Side-chain changes in a minibinder against a Vibrio ankyrin repeat protein

Target sequence: MNAVGPRNGYTPLHDAVWGNNLPALKILVAHGGDITIEGLDGNTPLEKAIDENKSDIVAYLKSIEK

Starting binder: SSKEAEKLKKRFKSLKERLEPMIEAFSEEIKKNPENPPPEIASKLAILEALYLLVQNALERLKKQPDDPELLRRASNIFSDAAYYAAEIAS

Co-folded model of the target and the binder:
């Protein structure tokens, strides 16, 4: 699930971070979501989570980094 | 701004009416072989359920702050992306 929206380059992973939606984020990662894809702002989902202070999501994304 | 929020609520209703039958159809396929469901069907169902969660979350946030321009923009993008992925899954 890595196709990006043309308006901001965000993947559904970025959208899950924005919504503070850890359950949706976990599902998307389990089904092929690529946490390394950058939006047009140059940010990965983890970087967005850090910038937006989503600490539960930051912890999760750091736990699955390679 | 409140007119934009009402437009997005209408888009959500349309998107929900598309997503729910797809989720139901894939759920029925899983029930046919619950111990060994087709992996592609299981993956599509999981993705559809995740998209539905993202769309619902965006709508709920929009209802709380219907005049926030950033929220309107992000919700619109999320609804459009979900419609795009649902169409890809249906194809």
């Amino acid at each position: 699930m890595n196709a990006v929206g043309p308006r901001n380059g965000y993947t559904p992973l970025h959208d899950a971070v924005w919504g503070n939606n850890l359950p949706a984020l976990k599902i998307l990662v389990a089904h092929g979501g690529d946490i390394t894809i950058e939006g047009l702002d140059g940010n990965t989902p983890l970087e967005k989570a850090i910038d937006e202070n989503k600490s539960d999501i930051v912890a999760y994304l750091k736990s699955i980094e390679k | 701004s409140s007119k934009e929020a009402e437009k997005l609520k209408k888009r959500f209703k349309s998107l929900k009416e598309r997503l729910e039958p797809m989720i139901e159809a894939f759920s029925e396929e899983i029930k046919k072989n619950p111990e060994n469901p087709p992996p592609e069907i299981a993956s599509k169902l999981a993705i559809l359920e995740a998209l539905y969660l993202l769309v619902q979350n965006a709508l709920e946030r929009l209802k709380k702050q219907p005049d926030d321009p950033e929220l309107l923009r992000r919700a619109s993008n999320i609804f459009s992306d979900a419609a795009y992925y649902a169409a890809e899954i249906a194809s």

The target is an ankyrin repeat protein from Vibrio, possibly just one domain of it. Helix 2 of the 91-residue binder lies across target Ala24, Ile27, Leu28 and His31, while helix 3 faces target Asp15, Trp18 and the N-terminal loop. All structures and binding changes here come from computer prediction, with no lab measurement.

Each mutant is built on the current lead, initially the starting binder, and compared with it. Changes are always in the binder, and target residues are identified as such.

Ser43Ala/Arg61Lys/Ser80Asp leaves predicted binding about unchanged. Hydrogen bonds to target His31, the Trp18 backbone and Arg7 disappear, respectively, although Lys61 still rests against the tryptophan. These bonds seem dispensable here, and the lead stays.

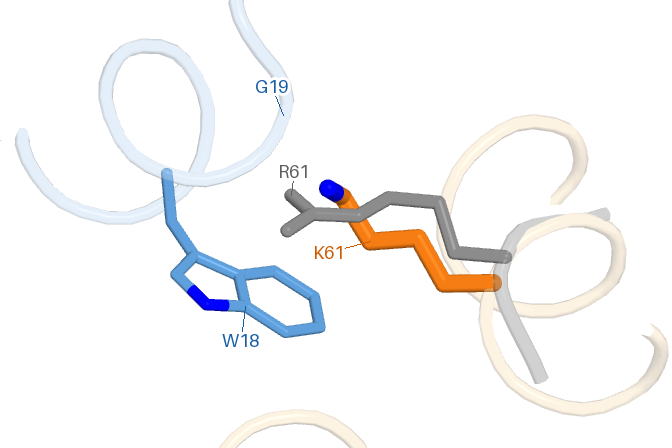
Arg61Lys beside target Trp18 and Gly19, with the old side chain gray, the new one orange and target residues blue. Here and below, any dashes link polar atoms that lie close in one sampled model; a bond that most other predictions lack is treated as absent in the text.

Ile78Phe is predicted to be tolerated, without displacing the lead. The ring lies against target Asp15 and Trp18 just as isoleucine does. Binder Ser76 gains a hydrogen bond to target Arg7 while binder Asn57 loses target Gly19, so the extra bulk appears only to redistribute contacts.

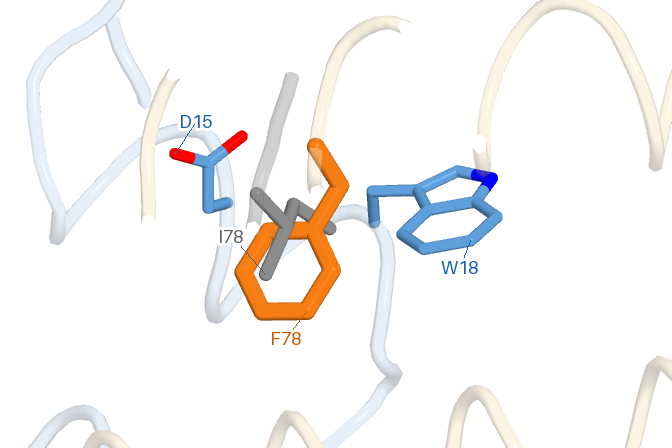
Ile78Phe with target Asp15 and Trp18.

Ala42Ser/Ile47Ser comes out behind in the prediction. Ala42 only grazes target His31, but Ile47 covers both that ring and target Met1, and the small, polar serine keeps only Met1. Binder Ser43 also loses its hydrogen bond to the histidine. Reduced hydrophobic cover is a plausible cause.

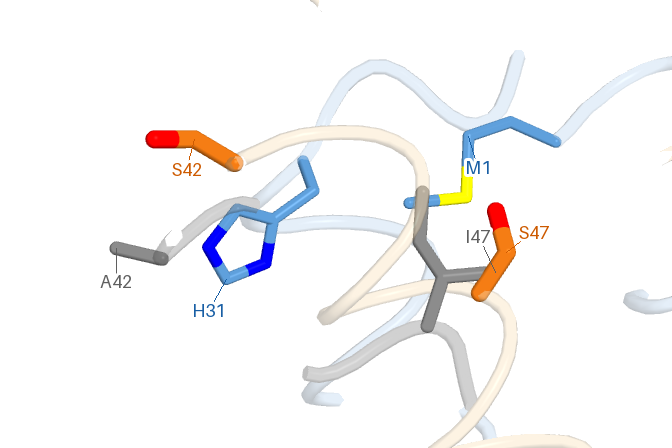
Ile47Ser and Ala42Ser near target Met1 and His31.

Leu53Ile/Ser76Asn is predicted to destabilize the complex severely, leaving no reliable binding mode. In the lead, Leu53 sits against target Ala24 and makes a backbone hydrogen bond with target Asn21, whereas Ser76 hardly reaches target Arg7. Isoleucine branches next to the backbone and may fit poorly, but either change could be responsible.

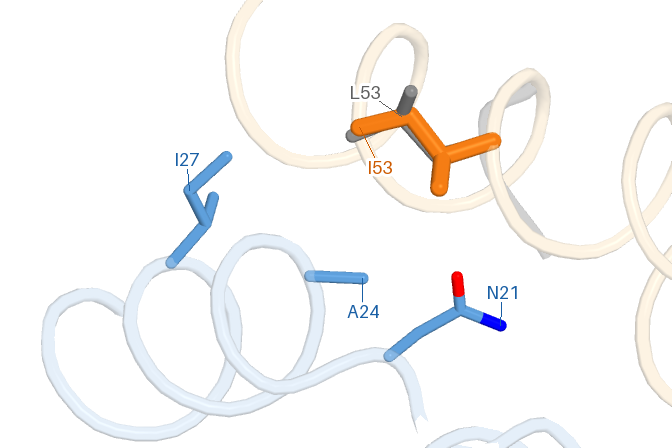
Leu53Ile with target Asn21, Ala24 and Ile27.

With Ala42Arg/Leu53Val/Leu54Asp, the modelled interface deteriorates sharply and the binder cannot be placed with confidence. Leu54 normally nestles among target Asp15, Ala16, Asn21 and Ala24. Aspartate there would bury a negative charge near another one, making it the likeliest culprit, though valine also shortens the side chain at 53.

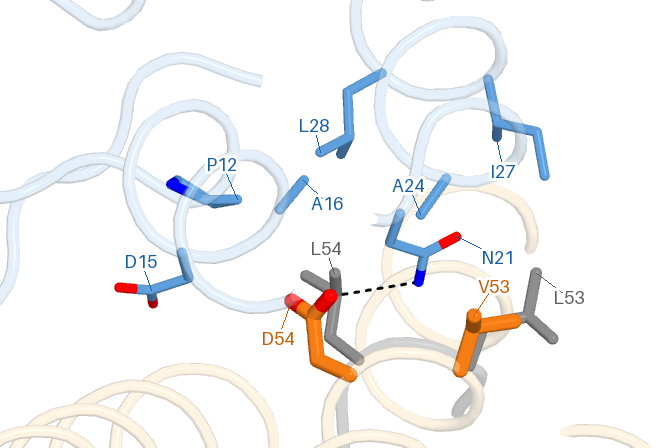
Leu54Asp and Leu53Val near target Asp15, Ala16, Asn21 and Ala24.

Ala50Val/Arg61Lys/Arg74Gln/Ala75Phe falls far behind in the prediction, with no dependable docked structure. Valine enlarges the residue facing target Ala24, Ile27 and Leu28, glutamine cannot keep the salt bridge from binder Arg74 to target Asp15, and phenylalanine adds bulk near target Trp18. This mutant alone cannot separate those effects.

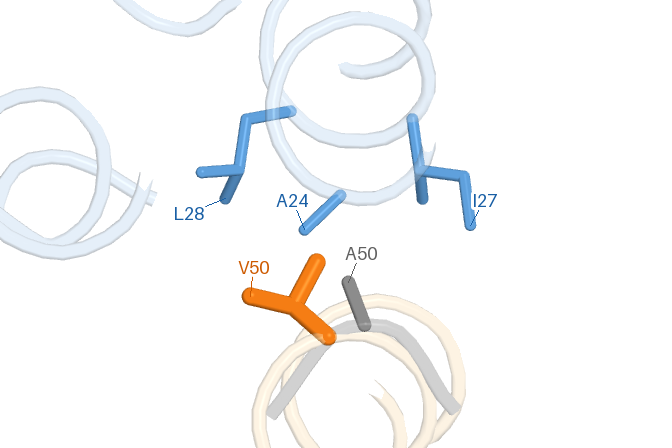
Ala50Val facing target Ala24, Ile27 and Leu28.

Arg74Lys/Tyr85Ile reduces predicted binding and leaves the placement uncertain. Lysine keeps the charge but lacks the flat guanidinium group of Arg74, which lies against target Tyr10 and Trp18. Isoleucine removes a residue that covers target Met1, Ala3 and Pro12 and hydrogen bonds to the Ala3 backbone. Either loss could matter.

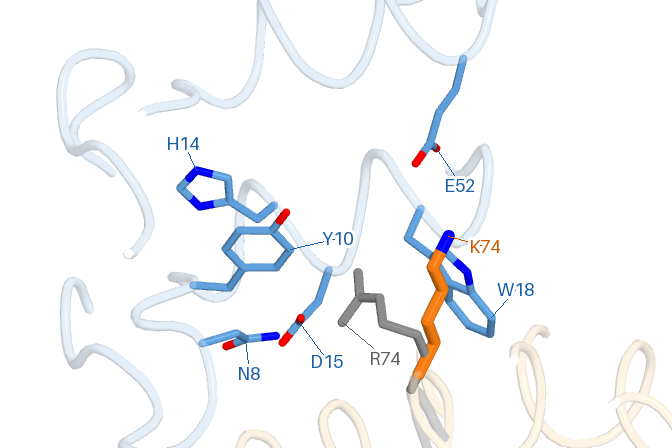
Arg74Lys with target Tyr10, Asp15, Trp18 and Glu52.

Ala50Val on its own is predicted to be very damaging, and no credible complex forms. The alanine methyl fits against target Ala24, Ile27 and Leu28, apparently with no room for anything wider. This change would be enough to account for the earlier four-change result.

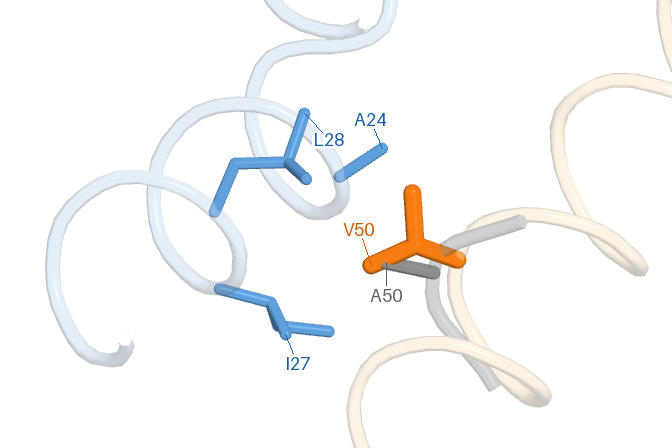
Ala50Val and target Ala24, Ile27 and Leu28.

Asp81Asn is predicted to stabilize the complex and becomes the current lead. Asp81 holds a negative charge close to target Asp15. Asparagine, nearly identical in shape, hydrogen bonds to that carboxylate and to the backbone of target Gly5 and Tyr10, while binder Asn77 gains a bond to the target Arg7 backbone. Replacing a repulsive acid with a hydrogen bond donor probably explains the gain.

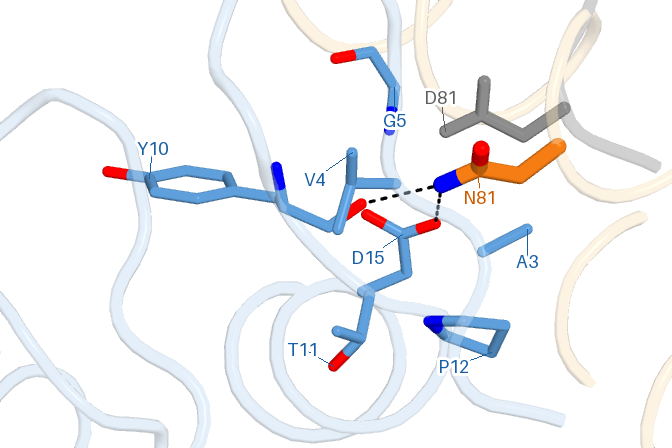
Asp81Asn with target Gly5, Tyr10 and Asp15.

Predicted binding is reduced by Tyr85Phe, so the lead is kept. The ring still meets target Ala3 and Pro12 and now reaches Val4, Gly5 and Thr11, but its hydrogen bonds to the target Asn2 and Ala3 backbone are gone. Binder Asn77 loses its loop contacts too. A wholly nonpolar side chain may suit this exposed backbone poorly.

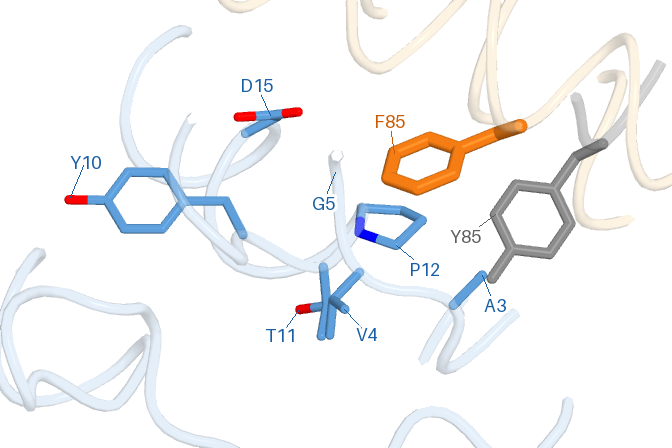
Tyr85Phe among target Ala3, Val4, Gly5, Thr11 and Pro12.

Ala50Trp/Leu54Thr/Asn57Ser/Tyr85Trp comes out far behind, and the prediction settles on no convincing arrangement. Tryptophan is unlikely to fit at 50 when valine does not. Threonine at 54 also offers less nonpolar surface to target Ala16 and Ala24, and serine at 57 may fall short of target Gly19.

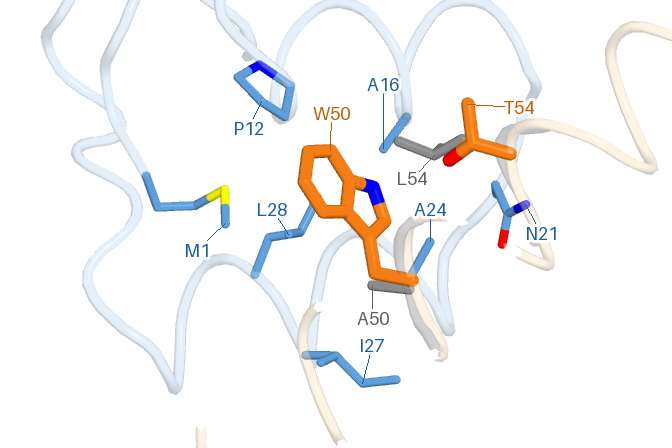
Ala50Trp and Leu54Thr laid onto the lead's pose, near target Ala16, Ala24, Ile27 and Leu28.

The modelled interface deteriorates with Ile78Tyr. Tyrosine still contacts target Asp15 and Trp18, but binder Arg74 leaves target Tyr10 and trades its salt bridge with target Asp15 for one with Glu52. Since phenylalanine is tolerated in the starting binder, the hydroxyl or the new Asn81 neighbor may matter, but the contacts don't settle it.

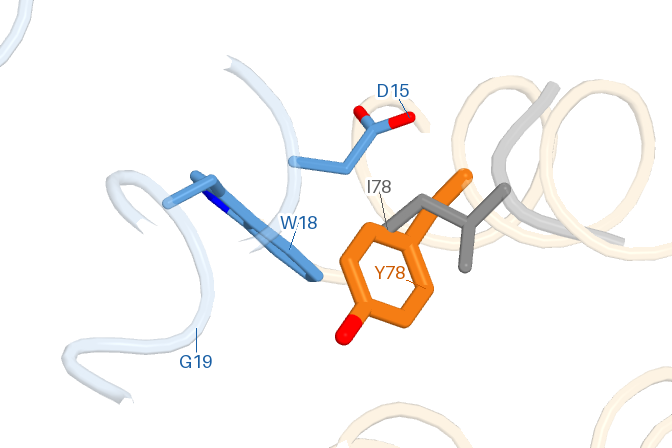
Ile78Tyr with target Asp15, Trp18 and Gly19.

Ala50Asp/Asn77Lys/Asn81Tyr/Tyr84Thr greatly reduces predicted binding, with no trustworthy model of the complex. It puts a charge into the tight hydrophobic spot at 50, brings lysine near target Arg7, replaces the amide bonded to target Asp15 and removes a ring from target Ala3. Several of these could contribute.

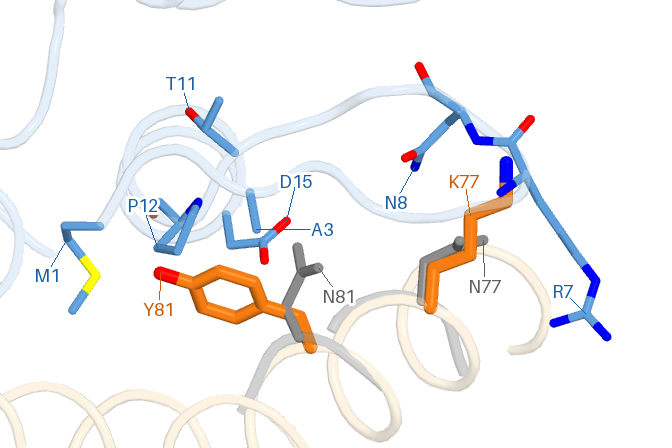
Asn81Tyr and Asn77Lys laid onto the lead's pose, near target Arg7, Asn8, Pro12 and Asp15.

Ile47Leu/Ile78Ala is predicted to be advantageous and takes over as lead. Leucine keeps the contacts with target Met1 and His31, while alanine keeps target Trp18 and gives up Asp15. Binder Leu54 now touches target Asn21, and binder Ser76 bonds to target Arg7. A smaller residue at 78 may let the helices settle differently, but neither change is tested alone.

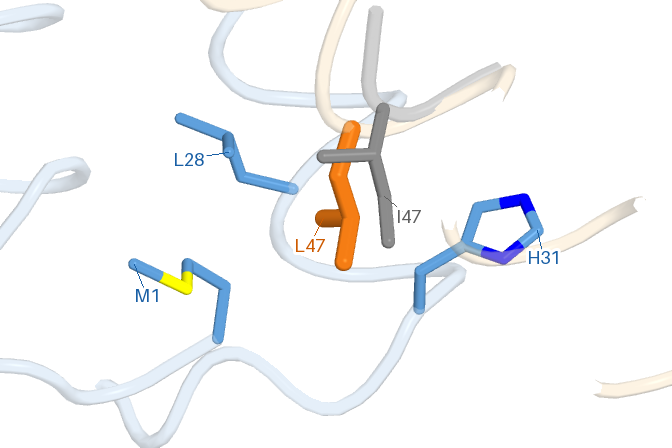
Ile47Leu with target Met1, Leu28 and His31.

Predicted binding improves with Arg61Lys/Ser80Asp/Tyr85Asn, and all three changes are carried forward. Lys61 preserves the hydrogen bond to the target Trp18 backbone. Asp80 touches target Pro6 and forms a salt bridge with Arg7, which it does not manage in the first mutant. Asn85 only brushes target Ala3 and Pro12, so tyrosine's extensive contacts are evidently not essential. The salt bridge may help, though its share is unknown.

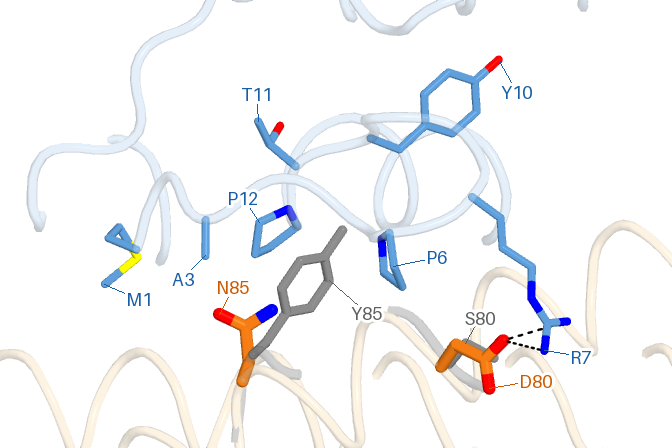
Tyr85Asn and Ser80Asp near target Ala3, Pro6, Arg7 and Pro12.

Glu28Lys/Leu51Phe/Leu53Met/Arg73Leu comes out ahead in the prediction and becomes the lead. Phe51 reaches target Pro12 and Leu28, where leucine makes no lasting contact. Flexible Met53 spreads from target Ala24 to Asn21 and Pro23, and Leu73 rests against target Arg7, replacing a like charge. Binder Lys28 stays clear of the target. Broader hydrophobic contact is a reasonable explanation for the combined gain.

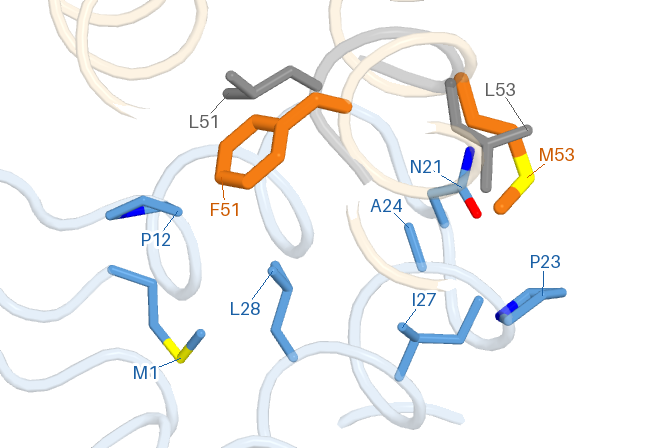
Leu53Met and Leu51Phe with target Pro12, Asn21, Pro23, Ala24 and Leu28.

That mutant is the best overall, with a confidently modelled interface and predicted binding far better than the start. It carries Glu28Lys/Ile47Leu/Leu51Phe/Leu53Met/Arg61Lys/Arg73Leu/Ile78Ala/Ser80Asp/Asp81Asn/Tyr85Asn.

Final binder: SSKEAEKLKKRFKSLKERLEPMIEAFSKEIKKNPENPPPEIASKLALLEAFYMLVQNALEKLKKQPDDPELLLRASNAFDNAAYNAAEIAS

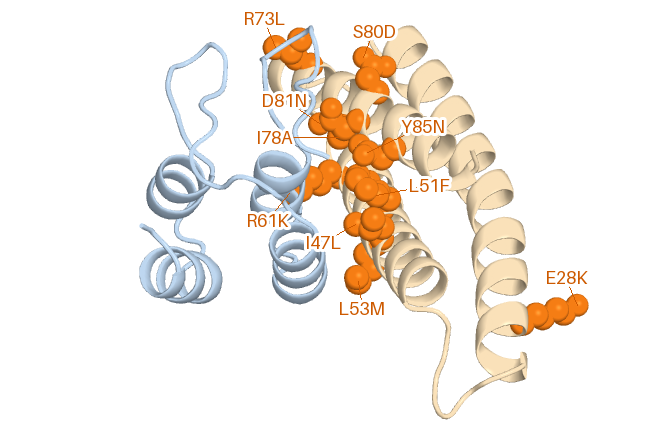
The final complex, with the target pale blue, the binder pale orange and side chains that differ from the start as orange spheres.

Against this target, the predictions favor a closely fitted hydrophobic face on binder helix 2: alanine at 50, leucine at 47 and 54, phenylalanine at 51 and methionine at 53. Around target Trp18, they favor retaining binder Arg74, which ends up paired with target Glu52, alongside lysine or arginine at 61 and a small residue at 78. The target's loop and Asp15 suit neutral amides at binder 77 and 81, and target Arg7 suits aspartate at 80 and leucine at 73.

The best-supported things to avoid are added bulk at 50, an acid at 81, tyrosine at 78 and phenylalanine at 85. Serine at 47, beta-branched residues at 53 and polar residues at 54 also look unfavorable, but that evidence, like the support for most of the favored changes, comes only from combinations.